# Substitutions in a nanobody against a Nocardia STAS domain-containing protein

We start with a 113-residue nanobody modelled against a helix and the neighbouring strand and loops of a STAS domain-containing protein from Nocardia.

Target sequence: MSTVSLAHSHIANEMPGRRSRCTPNGNGRRTAGTGSTDCLIIAVTGELDMNGLPAFRTALSVAVDAAPPTVIVDLRHTRFLSVRNAVVLLDAVQRATRRGVGILVPNAPPAVERVLDVTGVRTLVHREPDPSSS

Starting nanobody: DVQLVESGGGLVQPGGSLRLSCAASESIANTFAMAWYRQGPGEQRELVAVILSSGRAGYADSVKGRFTISRDNAKNMVYLLMSNLRPEDTAVYYCNRANEGPWGQGTQVTVSS

This is the structural model for those sequences.
């Protein structure tokens, strides 16, 4: 019997004196002397339905309030995303924009991407950092 | 591995206050984020607050305006000042380098008349 689980906030920290770019797996790439690697990561696995709504809302609220340069919402292992949770994400993205917080949502499975598209989230978020840019 | 030891819990009446402490075995000066979590009876562990190396903090809606997270990098301490406590705040409280390392034993907070 499978249980729907919502992963806890996954926050990537890097070695002292060197910083890595934030990535969905916590495998940051180092960049010299910038705050671009300072991020919070919210990772979701399985089916994010109404049972996961309180935890997802809390993780988003906490992360955006802390106002790191970037918050990663990693849905790459999410098999299902309810419209209610996508609306919660949309609200968080809009609030993050007003606070100057970047939201990065890596490309997710097609069913989840369709929900992000119909709710409007896709157009408001960054999708994947480019390791060659800087 | 950084070891984290929570303390400061106890029994308190509704409306009361407590300050929780989290002592780290190694420097936390370069740790980007420190967090408090809690787990109530029969519940999953939930995020309560986070504080970044910059000093900025974020809070769960259920505790905003009542709880304050802080960190003292020189003493390797993280604190959670809890005010206006309610019975639903009853839980074991844990600190963690969000997503890093093993959990400590936590500190019990019980809010009861």
């Amino acid at each position: 019997m499978s249980t729907v689980s919502l992963a806890h906030s996954h926050i990537a920290n890097e070695m002292p004196g060197r910083r890595s770019r934030c990535t969905p797996n916590g495998n940051g790439r180092r960049t010299a002397g910038t705050g671009s690697t300072d991020c919070l990561i919210i990772a979701v696995t399985g089916e994010l339905d109404m049972n996961g709504l309180p935890a997802f809302r809390t993780a988003l609220s906490v992360a955006v309030d802390a106002a790191p340069p970037t918050v990663i919402v990693d849905l790459r292992h999410t098999r299902f995303l309810s419209v209610r949770n996508a609306v919660v994400l949309l609200d968080a993205v809009q609030r993050a924009t007003r606070r100057g917080v970047g939201i990065l949502v890596p490309n997710a499975p097609p069913a989840v991407e369709r929900v992000l598209d119909v709710t409007g989230v896709r157009t408001l978020v960054h999708r994947e950092p480019d390791p060659s840019s800087s | 591995d950084v070891q984290l030891v929570e303390s400061g819990g106890g029994l308190v009446q509704p409306g009361g206050s407590l300050r929780l402490s989290c002592a780290a075995s190694e420097s936390i000066a370069n740790t980007f984020a420190m967090a408090w979590y809690r787990q109530g009876p029969g519940e999953q562990r939930e995020l309560v607050a986070v504080i970044l190396s910059s000093g900025r903090a974020g809070y769960a809606d259920s505790v905003k305006g009542r709880f304050t997270i802080s960190r003292d990098n020189a003493k390797n301490m993280v604190y959670l000042l809890m005010s206006n406590l309610r019975p639903e705040d009853t839980a074991v409280y844990y600190c963690n380098r969000a997503n890093e390392g093993p959990w400590g034993q936590g500190t019990q907070v019980t809010v009861s008349s």

Residues are numbered sequentially along each chain, not by an antibody scheme. The binder's Phe32, in CDR1, rests against target Ile11, Asp38, Cys39, Leu40 and Pro68. Framework Leu47 and CDR2 Val50 meet Val62 on the target helix, while CDR2 Leu52 covers target Leu40, Ala66 and Pro68. Binder Arg56 hydrogen-bonds to the backbone of target Ala66, near the like charge of target Arg99. From the framework, Asp61 hydrogen-bonds to target Ser61, and Lys64 forms a salt bridge with target Asp65.

Every structure and change in binding here comes from computation, not measurement. Each variant is built on, and compared with, the best design so far, called the incumbent.

1. If the incumbent acquires G58Y, which way is binding predicted to move? Sharply downward. Gly58, in CDR2, only grazes target Val62, Asp65 and Ala66, and with tyrosine there the binder has no reliable pose. Perhaps the ring cannot fit so close to the helix.

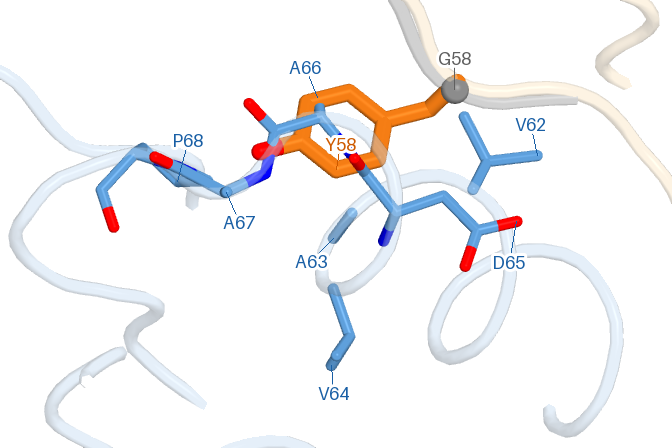
G58Y laid onto the earlier pose, with the old residue gray, the new one orange and target residues Val62 through Pro68 blue. These views use one predicted model apiece and draw its polar contacts as dashes; the text goes by what most predictions agree on, which may be fewer bonds.

2. Where would you sort G58N: predicted stronger, weaker or unchanged? Much weaker. Glycine's light contact with the target helix again gives way to an uncertain pose. Asparagine is polar and far smaller than tyrosine, which suggests that even modest bulk is unwelcome.

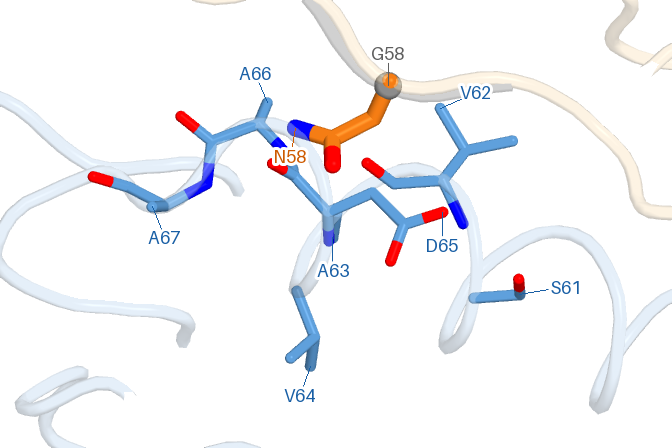
G58N laid onto the earlier pose, beside target residues Ser61 through Ala67.

3. Is N30S an improvement over the incumbent? Yes, a predicted improvement, and it is carried forward. In CDR1, Asn30 brushes target Glu14, whereas the shorter, still polar serine brushes target Ile11. Such faint contacts do not explain the gain.

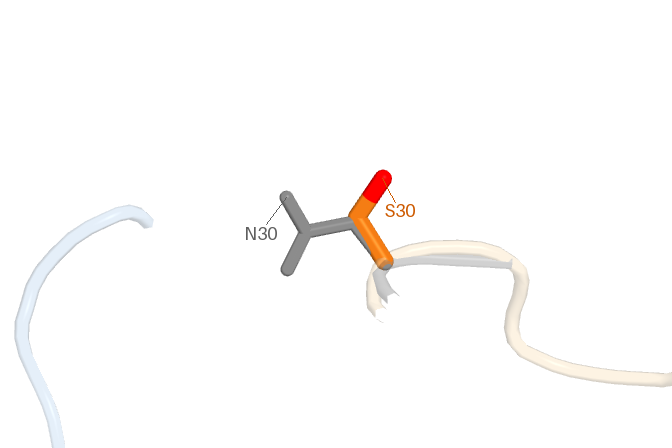
N30S, with the old binder laid onto the new pose and no target residue near enough to draw.

4. After L52I, should we expect the nanobody to bind more or less avidly? More avidly, by prediction, so the incumbent now carries N30S and L52I. Isoleucine keeps leucine's contacts with target Leu40, Ala66 and Pro68, and binder Arg56 newly leans on target Ala67. Branching nearer the backbone may suit this nonpolar patch and help settle CDR2.

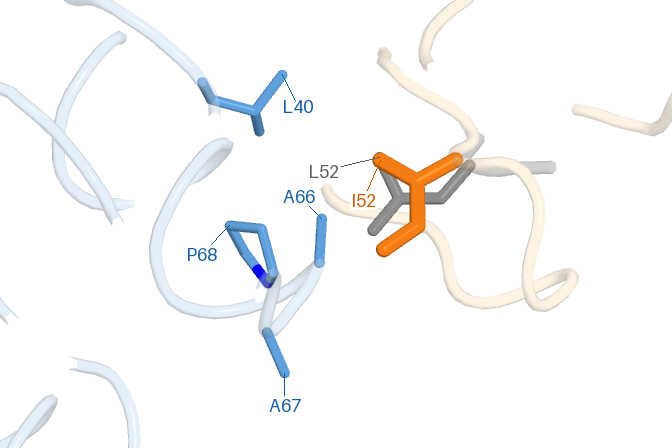
L52I with target Leu40, Ala66, Ala67 and Pro68.

5. What is the expected outcome of A98L? Probably unchanged binding, and the incumbent stays. Ala98, in CDR3, lies against target Ala7 and His8, and leucine reaches Leu6 as well. However, binder Tyr37 loses its hydrogen bond to the Leu6 backbone, and binder Val50 loses contact with the same residue. The gain and losses may cancel.

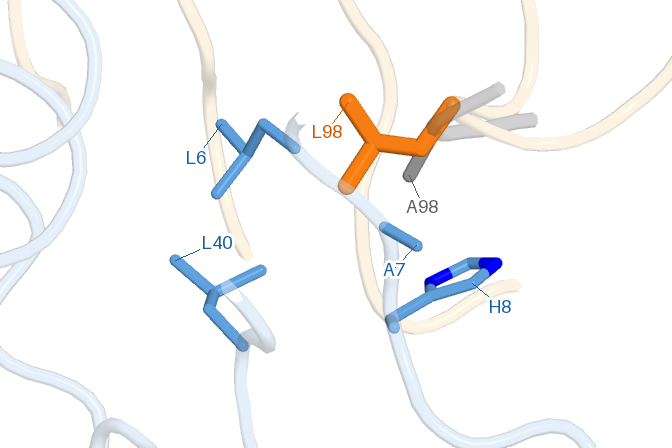
A98L with target Leu6, Ala7, His8 and Leu40.

6. Is R97D predicted to gain affinity? No, computed affinity falls steeply. At this CDR3 position, arginine and aspartate both merely skim target His8, and binder Asn99 even gains a hydrogen bond to the His8 backbone. The contacts leave the loss unexplained, though reversing the charge could matter.

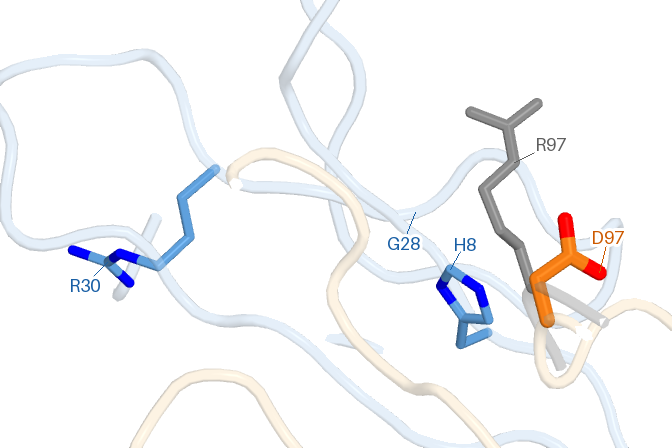
R97D with target His8, Gly28 and Arg30.

7. Suppose the incumbent takes on A33L: where does binding go? Far downward, the prediction says. Ala33, in CDR1, sits against target His8 and shares a backbone hydrogen bond with it. Leucine touches target Leu6, His8 and Leu40 but lacks that bond. Binder Phe32 also loses target Pro68, while binder Tyr37 and Val50 lose their links to Leu6. The larger side chain seems to disturb its neighbours.

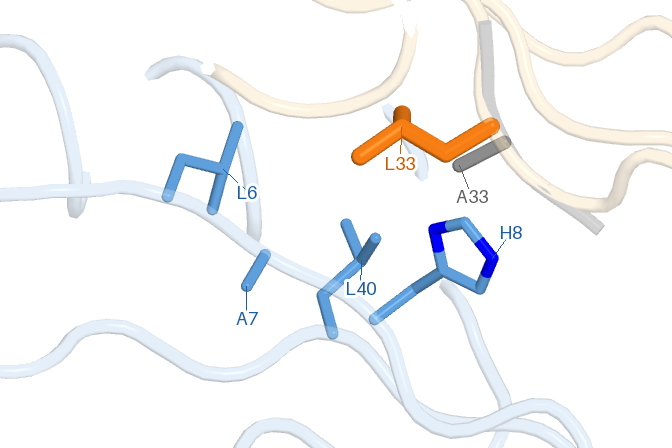
A33L with target Leu6, Ala7, His8 and Leu40.

8. Which bin does G58K belong in: stronger, weaker or no change? It is predicted to be a far weaker binder. Where glycine lies lightly against the helix, lysine could in principle pair with target Asp65, yet no dependable pose emerges. An opposite charge apparently cannot make up for a lack of room.

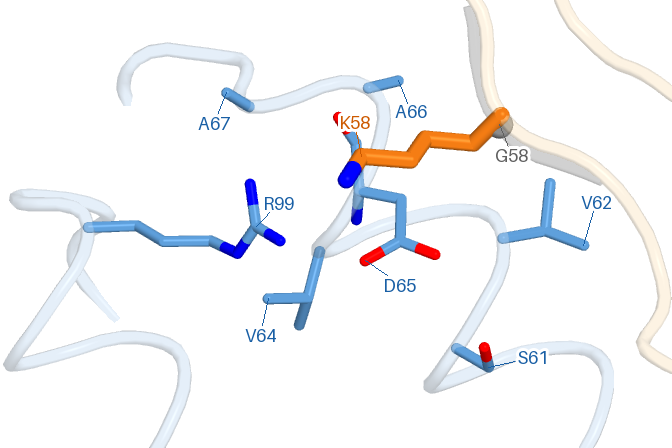
G58K laid onto the earlier pose, near target Val62, Asp65, Ala66 and Arg99.

9. Does A98E improve on the incumbent? No, in predicted binding it is a long step backward. Alanine nestles against target Ala7 and His8, but the glutamate variant cannot be placed with confidence. Since leucine is tolerated here, charge is a likelier culprit than size.

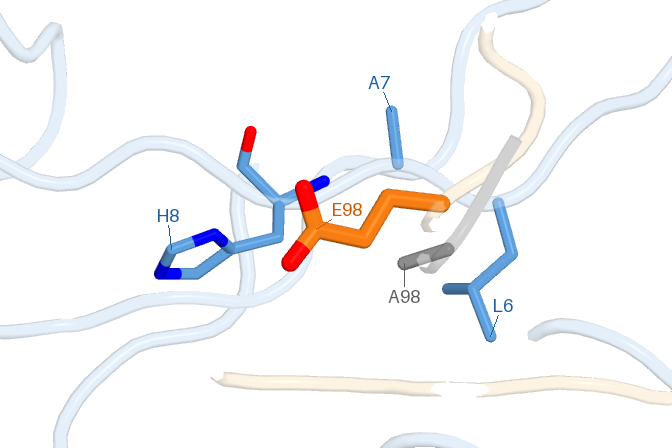
A98E with target Leu6, Ala7 and His8.

10. With A33P, is modelled binding more or less avid? Much less avid. Alanine's contact and backbone hydrogen bond with target His8 disappear, and the pose shifts, leaving proline against target Ile11 and Leu40. Binder Phe32 comes away from target Asp38, Cys39 and Leu40. Proline constrains the backbone and has no amide hydrogen, either of which could upset CDR1.

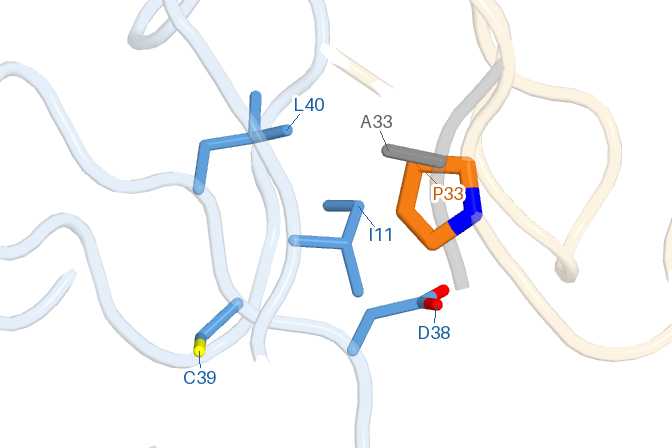
A33P, with the old binder laid onto the new pose, beside target Ile11, Asp38, Cys39 and Leu40.

11. What should we expect from G58H? Greatly diminished binding is the prediction. Glycine's glancing contact with target Val62, Asp65 and Ala66 is replaced by no trustworthy arrangement. Histidine's ring presumably crowds the helix, as tyrosine's may.

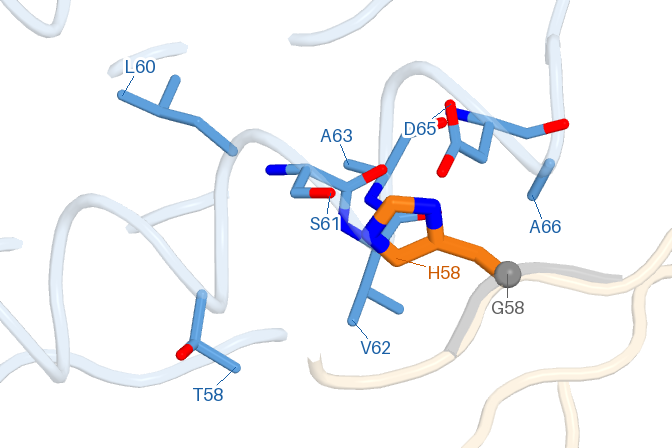
G58H laid onto the earlier pose, near target Ser61, Val62, Asp65 and Ala66.

12. Does R97E raise predicted affinity? No, it reduces it, though less severely than R97D. Glutamate, like arginine, makes only marginal contact with target His8, so the contacts again offer no explanation. The two acids together suggest that adding negative charge, removing arginine, or both, carry a cost.

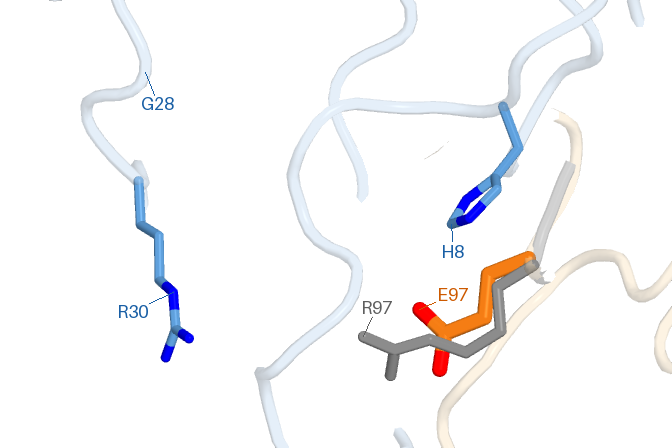
R97E with target His8, Gly28 and Arg30.

13. Were the incumbent to acquire G58V, which direction would binding take? Steeply downward, as computed. Valine presses against target Val62, Asp65 and Ala66, which glycine hardly reaches. But the pose shifts, and binder Phe32, Val50 and Ile52 lose target Cys39, Leu6 and Leu40, respectively. Valine appears to act as a wedge, making local contact at the expense of the wider interface.

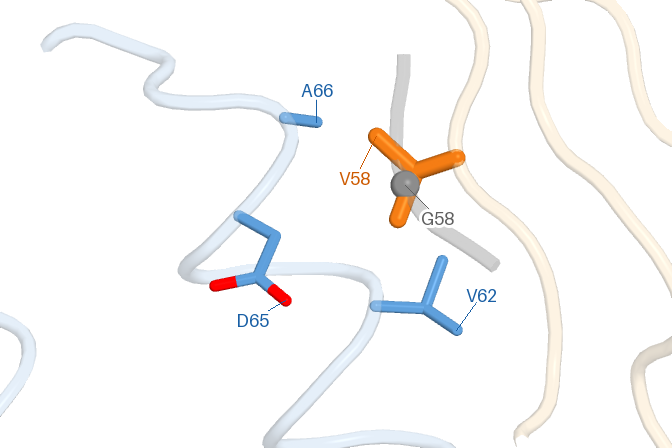
G58V with target Val62, Asp65 and Ala66.

14. How would you class F32D: stronger, weaker or the same? Far weaker, by prediction. In the incumbent, Phe32 spans target His8, Asp38, Cys39, Leu40 and Pro68; with aspartate, the binder finds no convincing pose. The likely reasons are the loss of a broad nonpolar surface and the arrival of a negative charge near target Asp38.

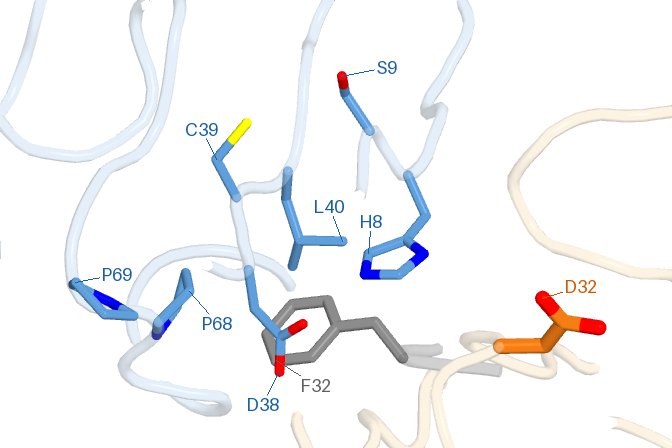
F32D with target His8, Asp38, Cys39, Leu40 and Pro68.

15. Is R97G an advance on the incumbent? No, predicted binding takes a step back. The faint contact with target His8 persists and does not account for the drop. Because glycine is neutral, added negative charge cannot be the whole story; arginine itself may contribute through long-range electrostatics or the shape of CDR3.

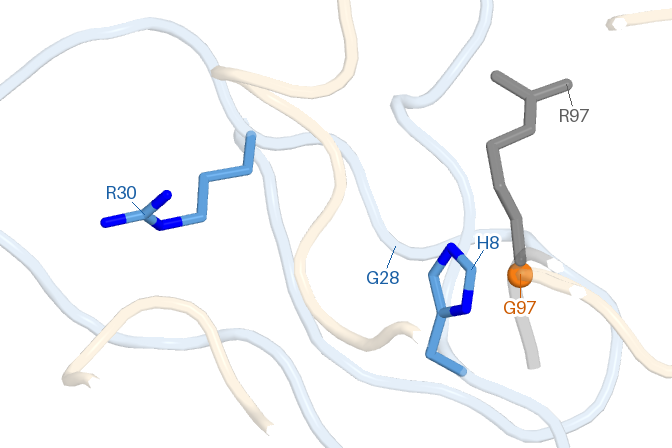
R97G with target His8, Gly28 and Arg30.

16. After V50L, does the modelled nanobody hold its target more or less avidly? More avidly, it seems, and this variant becomes the incumbent. Val50 touches target Leu6, Leu40 and Val62; leucine keeps the latter two, and binder Tyr37 loses its hydrogen bond to the Leu6 backbone. Those losses do not explain a gain, but the longer side chain may fill the space by Leu40 and Val62 more snugly.

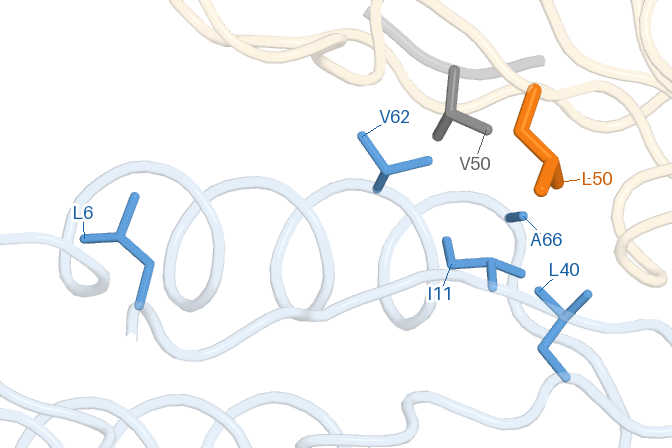
V50L with target Leu6, Ile11, Leu40, Val62 and Ala66.

17. What binding outcome is expected of Y59L? Probably little change, so the substitution is not kept. Tyr59, in CDR2, skirts target Ser61 and Val62, while leucine just reaches Val62. The aromatic ring appears to add little to the interface.

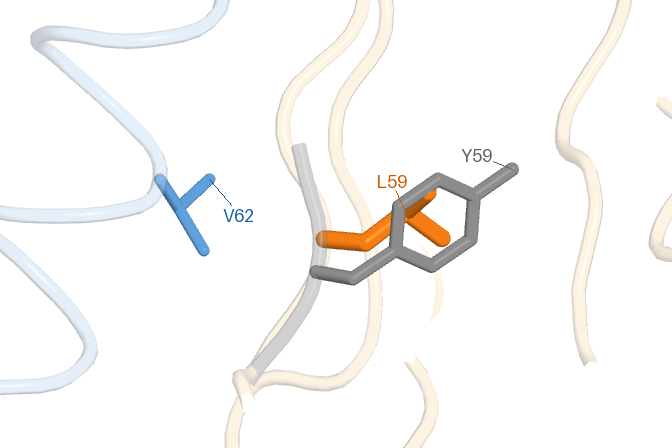
Y59L with target Val62.

The best design overall combines N30S, L52I and V50L. It is predicted to bind far better than the starting nanobody, and its interface is modelled with confidence.

Final nanobody: DVQLVESGGGLVQPGGSLRLSCAASESIASTFAMAWYRQGPGEQRELVALIISSGRAGYADSVKGRFTISRDNAKNMVYLLMSNLRPEDTAVYYCNRANEGPWGQGTQVTVSS

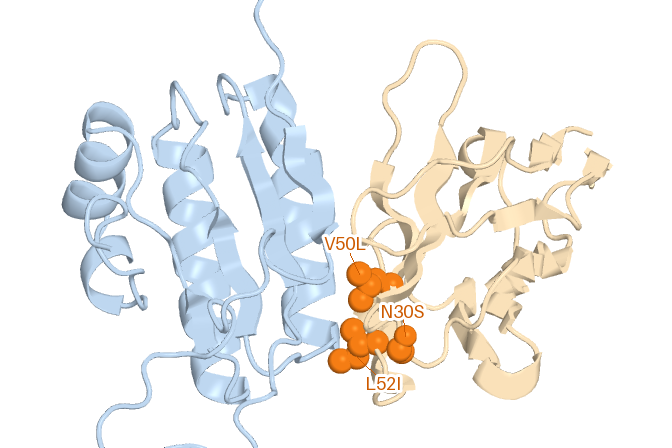
The final complex, with the target pale blue, the binder pale orange and the side chains from N30S, V50L and L52I as orange spheres.

So what does this target want from a binder? The predictions favor nonpolar side chains over target Leu40, Val62, Ala66 and Pro68. The binder supplies an aromatic Phe32 across Asp38 to Leu40 and Pro68, Leu50 against Leu40 and Val62, and Ile52 against Leu40, Ala66 and Pro68. Around this core, binder Leu47 meets target Thr58 and Val62, binder Arg56 hydrogen-bonds to the backbone of target Asp65 and Ala66, binder Lys64 pairs with Asp65, and binder Glu100 rests on target His10, although no variant tests these four.

Elsewhere on the binder, the predictions favor glycine at 58, alanine at 33, arginine at 97 and serine over asparagine at 30, while leucine is tolerated at 59 and 98. They disfavor every side chain tried at 58, leucine or proline at 33, and acids at 32, 97 and 98. On this surface, predicted binding improves through conservative substitutions, and extra contacts alone are a poor guide.